Designing a minibinder against a barstar superfamily protein

The binder covers a patch of loops and helices on its target, a barstar (barnase inhibitor) superfamily protein, where a tryptophan and a methionine lie beside several acidic side chains. All structures and binding outcomes here come from computation, and none has been measured.

Target sequence: MLRKVAIDCLAIQDWETFHDAFEQAFGFPGWYGRNLNAWIDCMTHLDEDGMSDFKALPDEIVILELSNANELKRIAPDILTATLEMTAFCNWRRAERGDPPLLLVSCYA

Starting binder, 84 residues: SREELLKALKGALVFLRYKAEDKEDPTFADTIKSIAEYLKELIDENPDLAKVRPLIREFMRANDQGGSSEAAYDIIRRIREKVQ

Predicted structure:
């Protein structure tokens, strides 16, 4: 079952607004550290109860729909690249612990 | 509010459970500090919860002394018990 979460990249201009966008979309914990390791921890565990407001069900795959990613590529390409790389890394960490992949990215840039 | 505090504590327990095995994460100490500061803010907003403030100080002190994630987990668990 696919669960779509839209991230409007027009709202992202730097790392500060990157963290704002994902924190709002997934309801990261109030003590979220706003760094890339914290992002990876939260996104790797979207199927855990209690860490974030968002919870993926056991047979769900979360599709990150990155709308307007072409604009993010233009103004901050390192953030777009990092987002794609970190998403793949979350799936790799899940595989290391014996869990199925959780995240797919949908974007045009 | 009490609900926000319980939610923050539950999330912290999940984080600490999974970070017990990642000793080389350079952000672990910063995350512990963020947890402590956020919990302190919530308690300052609600006088009925002032009773857990000593445990928050214990939590911060344990991290400053290089304590284990297991010790941090236990302190957060104890705070949650007093809040519930």

The binder meets this patch with its first two helices and the loop between them. Each trial mutates the incumbent, the best binder so far, and is judged against it.

1. What happens with A to F at position 12 and I to T at position 35, where helices 1 and 2 both rest against target W31? The pair is expected to hurt badly. The model cannot place the variant with confidence; phenylalanine may crowd the tryptophan, or threonine may offer it too little nonpolar surface.

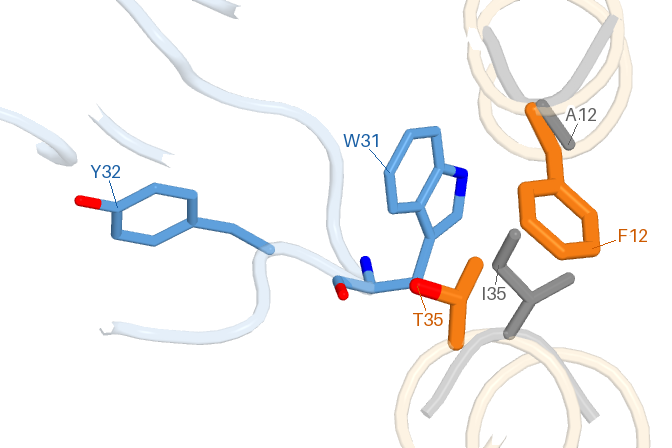
A to F at 12 and I to T at 35 are overlaid on the earlier pose near target W31 and Y32, with old side chains gray, new ones orange and target residues blue. Only one of the repeated predictions is pictured each time, with dashes for its possible hydrogen bonds; the text goes by what most predictions agree on, which may be fewer bonds.

2. What about D to E at loop position 22 with S to P at position 69 in helix 4, neither in steady contact with the target? This variant is far more likely to bind, by the model, and becomes the incumbent. Binder E22 forms a salt bridge with target R93, despite nearing the like-charged target D41, while binder P69 makes no lasting contact. Glutamate's longer reach is a plausible cause, though neither mutation is tested alone.

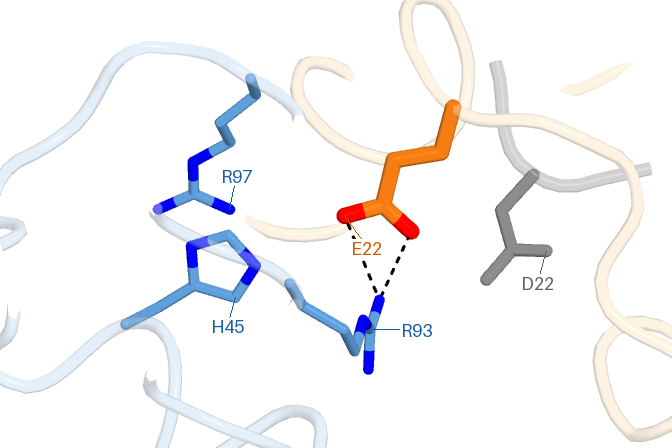
D to E at 22 is shown near target H45, R93 and R97, with the old binder overlaid on the new pose.

3. How do A to M at position 12 and I to A at position 35 fare, replacing two neighbors of target W31? Together they are expected to hurt. Both new residues still touch the tryptophan, and binder D25 gains a hydrogen bond to target N37, so the contacts leave the decline unexplained.

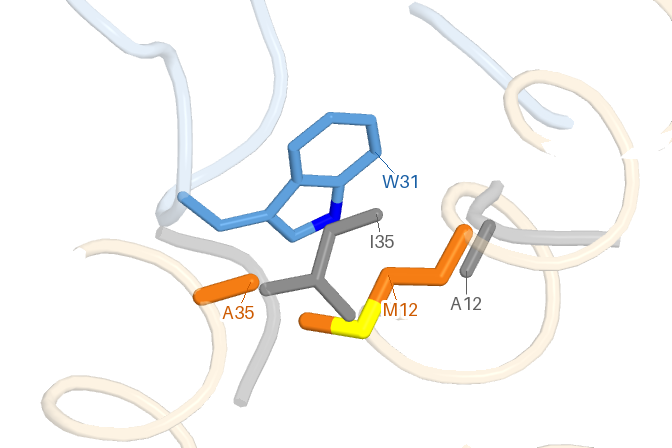
A to M at 12 and I to A at 35 appear beside target W31.

4. Does D to N at loop position 25 matter, given that the aspartate lies near another acid, target D41? The variant is about as likely to bind, by the model, and the incumbent stays. Asparagine removes the like-charge pairing but finds no steady partner, suggesting that the repulsion costs little.

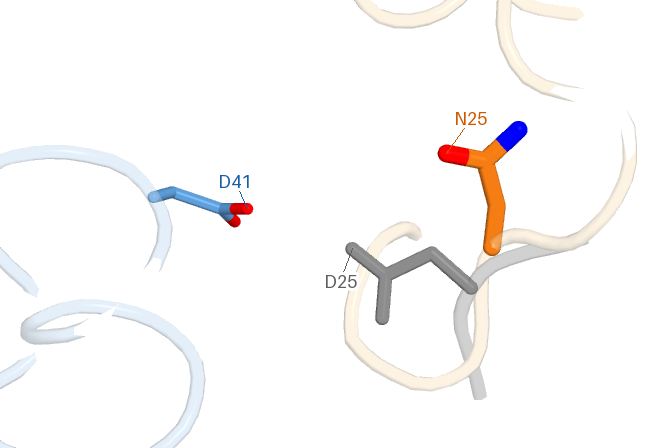
D to N at 25 appears with target D41.

5. What follows from T to I at position 27 in helix 2, where threonine leans on target N37? It is expected to hurt. Isoleucine holds no steady contact, and threonine's small, polar side chain may be the better neighbor for an amide.

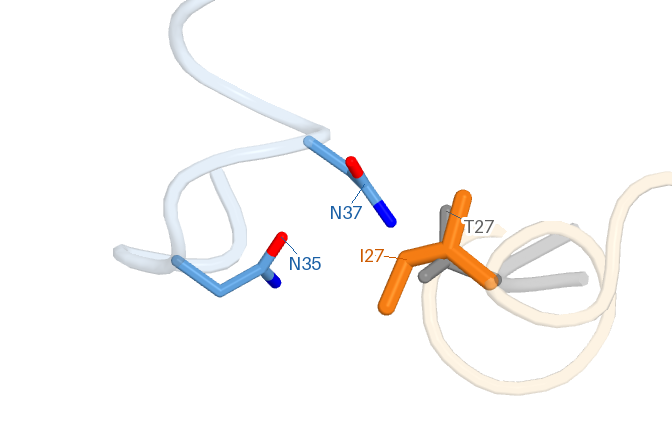
T to I at 27 appears with target N35 and N37.

6. What does G to S at position 11 in helix 1 do, where glycine shares a backbone hydrogen bond with target G50? It is expected to help, and is carried forward. In place of that bond, serine nestles against target P29, W31 and M51 and hydrogen-bonds to the tryptophan. This snugger fit probably outweighs the contacts that binder Y18 loses with target E48.

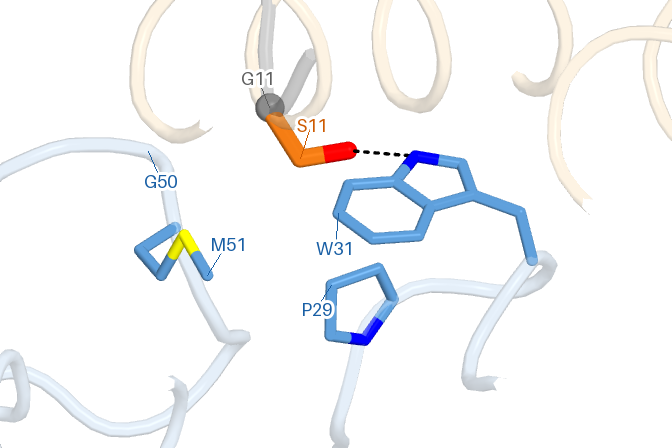
G to S at 11 appears among target P29, W31, G50 and M51.

7. How does T to I at position 27, still next to target N37, fare in this new incumbent? Again it is expected to hurt. That contact disappears, as does the salt bridge from binder K10 to target D49, although binder F15 now reaches target D41. The repeat supports a preference for threonine here.

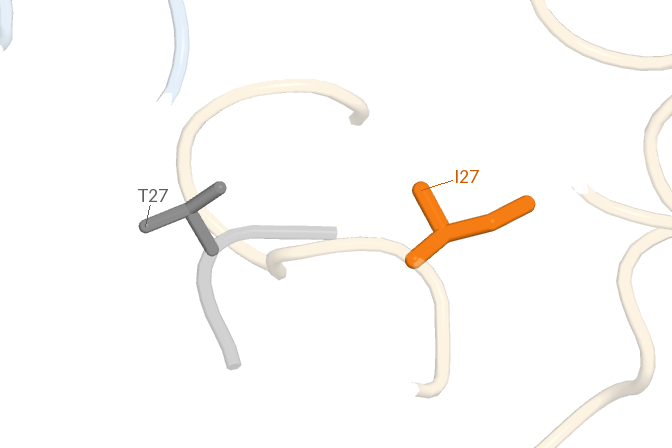
T to I at 27 is shown with the old binder overlaid on the new pose and no target residue near enough to draw.

8. What of K to M at position 19 in helix 1, whose lysine pairs with target D41 but sits near the positive target R93? The variant is far less likely to bind, by the model, and has no reliable placement. Methionine cannot form the salt bridge, which seems to matter more than the nearby repulsion.

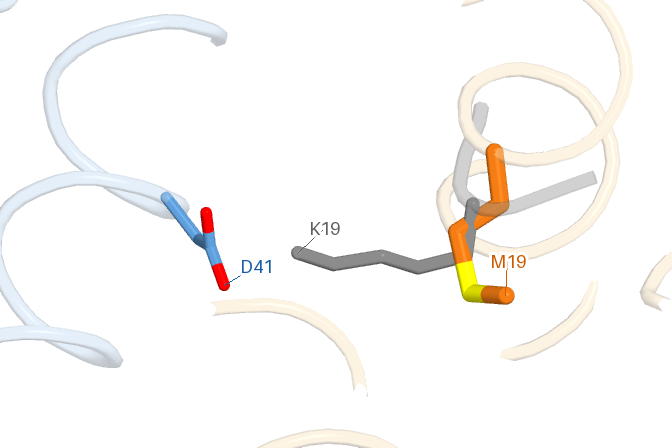
K to M at 19 appears with target D41.

9. What does I to A at position 35, against target W31, do alone? It is expected to hurt greatly, leaving no trustworthy bound arrangement. Alanine probably covers too little of the ring. Methionine at binder position 12 may have partly compensated in trial 3, though that design also lacked serine at 11.

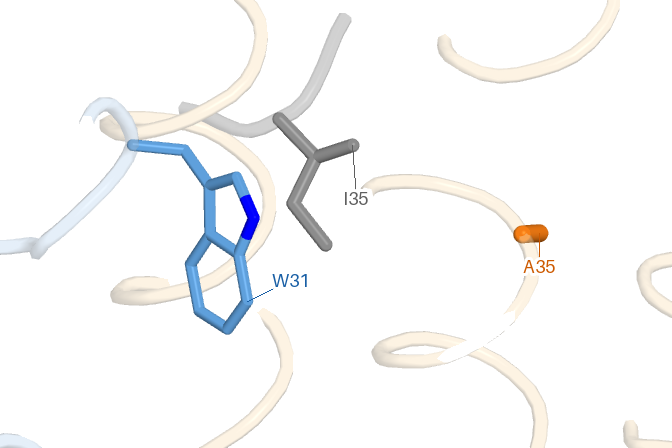
I to A at 35 is overlaid on the earlier pose beside target W31.

10. How about V to F at position 14 in helix 1, touching target E48 and M51, with F to D at position 28 in helix 2, which has no steady target partner? The pair is expected to hurt severely. Binder F14 adds target H45 to its contacts, but binder D28 lies near the acidic target D41, and binder K10 stops packing against target D49. Crowding, repulsion or both could be responsible.

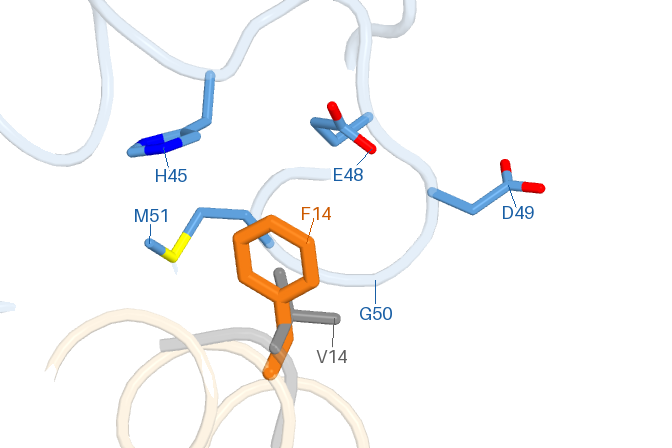
V to F at 14 appears with target H45, E48, D49, G50 and M51.

11. What comes of T to M at position 31, another helix 2 residue lying against target W31? The variant is less likely to bind, by the model. Methionine keeps that contact and also reaches target A38, so no lost contact accounts for the result; holding a long, flexible side chain still may carry a cost.

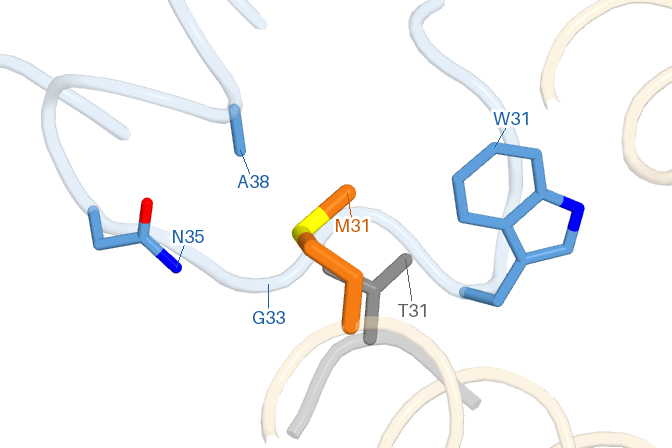
T to M at 31 appears with target W31, G33, N35 and A38.

12. And K to T at position 7, where helix 1 makes a salt bridge with target D53? This is expected to hurt sharply, and the model finds no convincing complex. Short, neutral threonine cannot replace a charge pair that probably anchors this end of the helix.

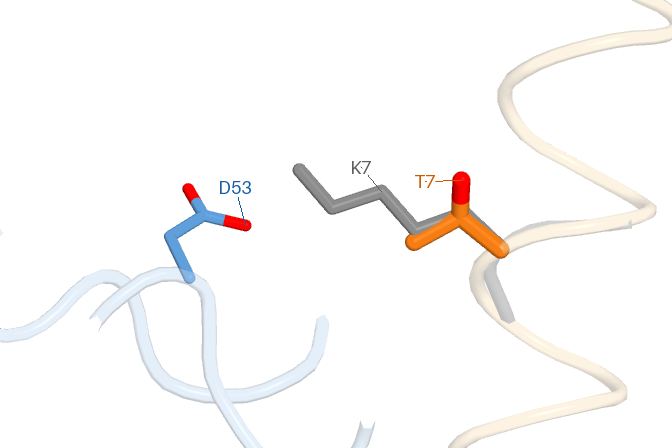
K to T at 7 is overlaid on the earlier pose near target D53.

13. What results from Y to G at position 18 in helix 1, resting on target H45, plus N to L at position 63 in helix 3, without steady target contact? The variant is much less likely to bind, by the model. Neither new residue engages the target, and binder A12 loses touch with target W31. Glycine removes an aromatic surface and may loosen the helix, though the leucine could share the blame.

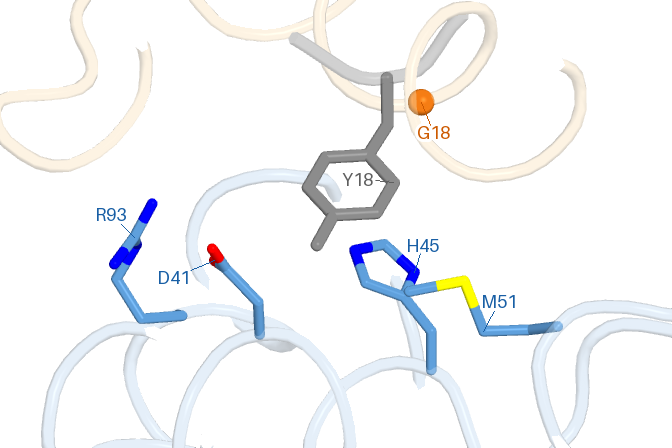
Y to G at 18 appears with target D41, H45, M51 and R93.

14. How does V to F at position 14, beside target E48 and M51, combine with T to I at position 27, beside target N37? The combination is expected to hurt considerably. Both keep their partners, adding target H45 and A38 respectively, while binder K10 again loses its packing on target D49. Larger side chains may touch more while fitting less well.

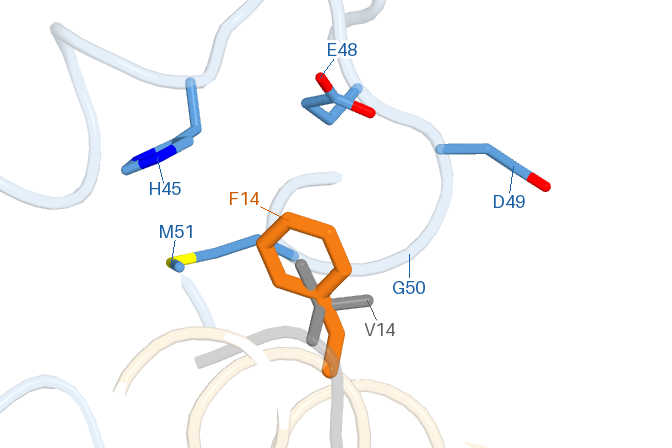
V to F at 14 is drawn among target H45, E48, D49, G50 and M51.

15. What if two residues flanking target W31 change by A to E at position 12 and I to V at position 35? The variant is far less likely to bind, by the model, and its placement is uncertain. Burying a charge beside the ring is probably costly, and the shorter valine may also leave a gap.

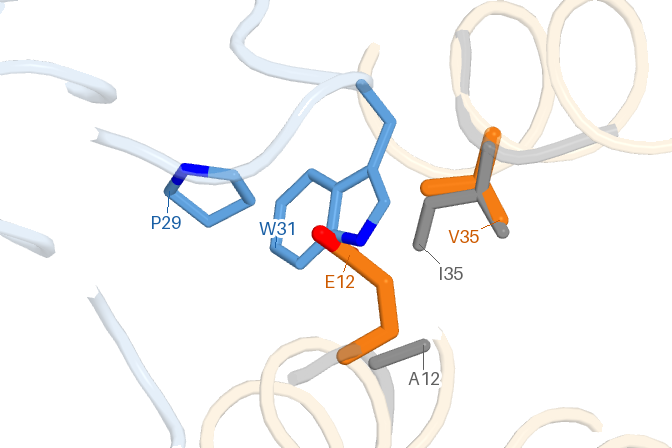
A to E at 12 and I to V at 35 are overlaid on the earlier pose near target P29 and W31.

16. What is the effect of Y to M at position 38 in helix 2, where tyrosine covers target G30 and W31? It is expected to hurt a great deal. Methionine touches both, but binder A8 loses its backbone hydrogen bond to the tryptophan and binder A12 its packing there. New contacts from binder S34 to that ring and binder Y18 to target E48 apparently cannot compensate. Tyrosine's flat ring may keep the tryptophan seated against helix 1.

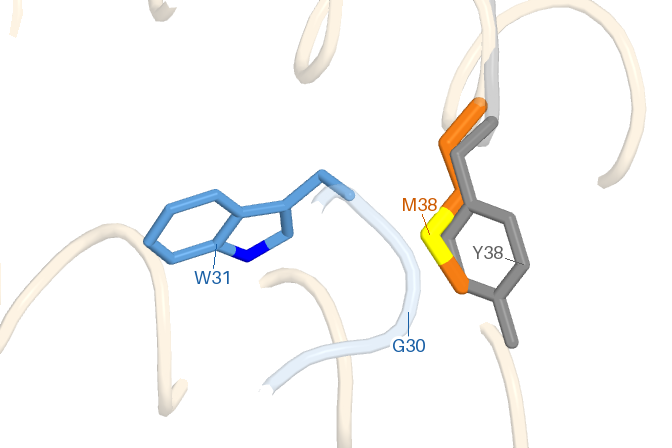
Y to M at 38 appears with target G30 and W31.

The best design overall comes from trial 6 and carries G to S at position 11, D to E at position 22 and S to P at position 69. It is far more likely to bind than the start, by the model, and its interface is predicted with confidence.

Final sequence: SREELLKALKSALVFLRYKAEEKEDPTFADTIKSIAEYLKELIDENPDLAKVRPLIREFMRANDQGGSPEAAYDIIRRIREKVQ

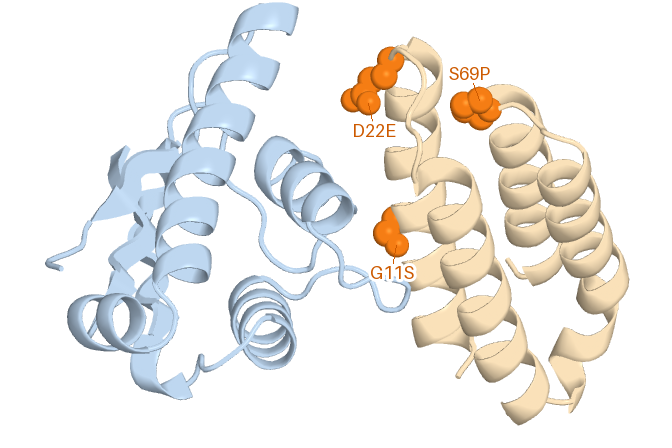
The whole final complex shows the target in pale blue, the binder in pale orange and side chains that differ from the start as orange spheres.

The predictions favor a close fit around target W31: small binder residues A8, S11 and A12, aromatic F15 and Y38, and branched T31 and I35. Nearby, they favor keeping the binder's compact V14 on target E48 and M51, its aromatic Y18 on target H45 and its polar T27 on target N37. Opposite charges complete the interface, with binder K7, K10 and K19 meeting target D53, D49 and D41, and binder E22 meeting target R93. They argue against neutralizing binder positions 7 or 19, shrinking 35, lengthening 31, placing isoleucine at 27 or removing the ring at 38. Bulk or charge at 12, bulk at 14 and glycine at 18 also look unfavorable, though that evidence comes only from paired mutations.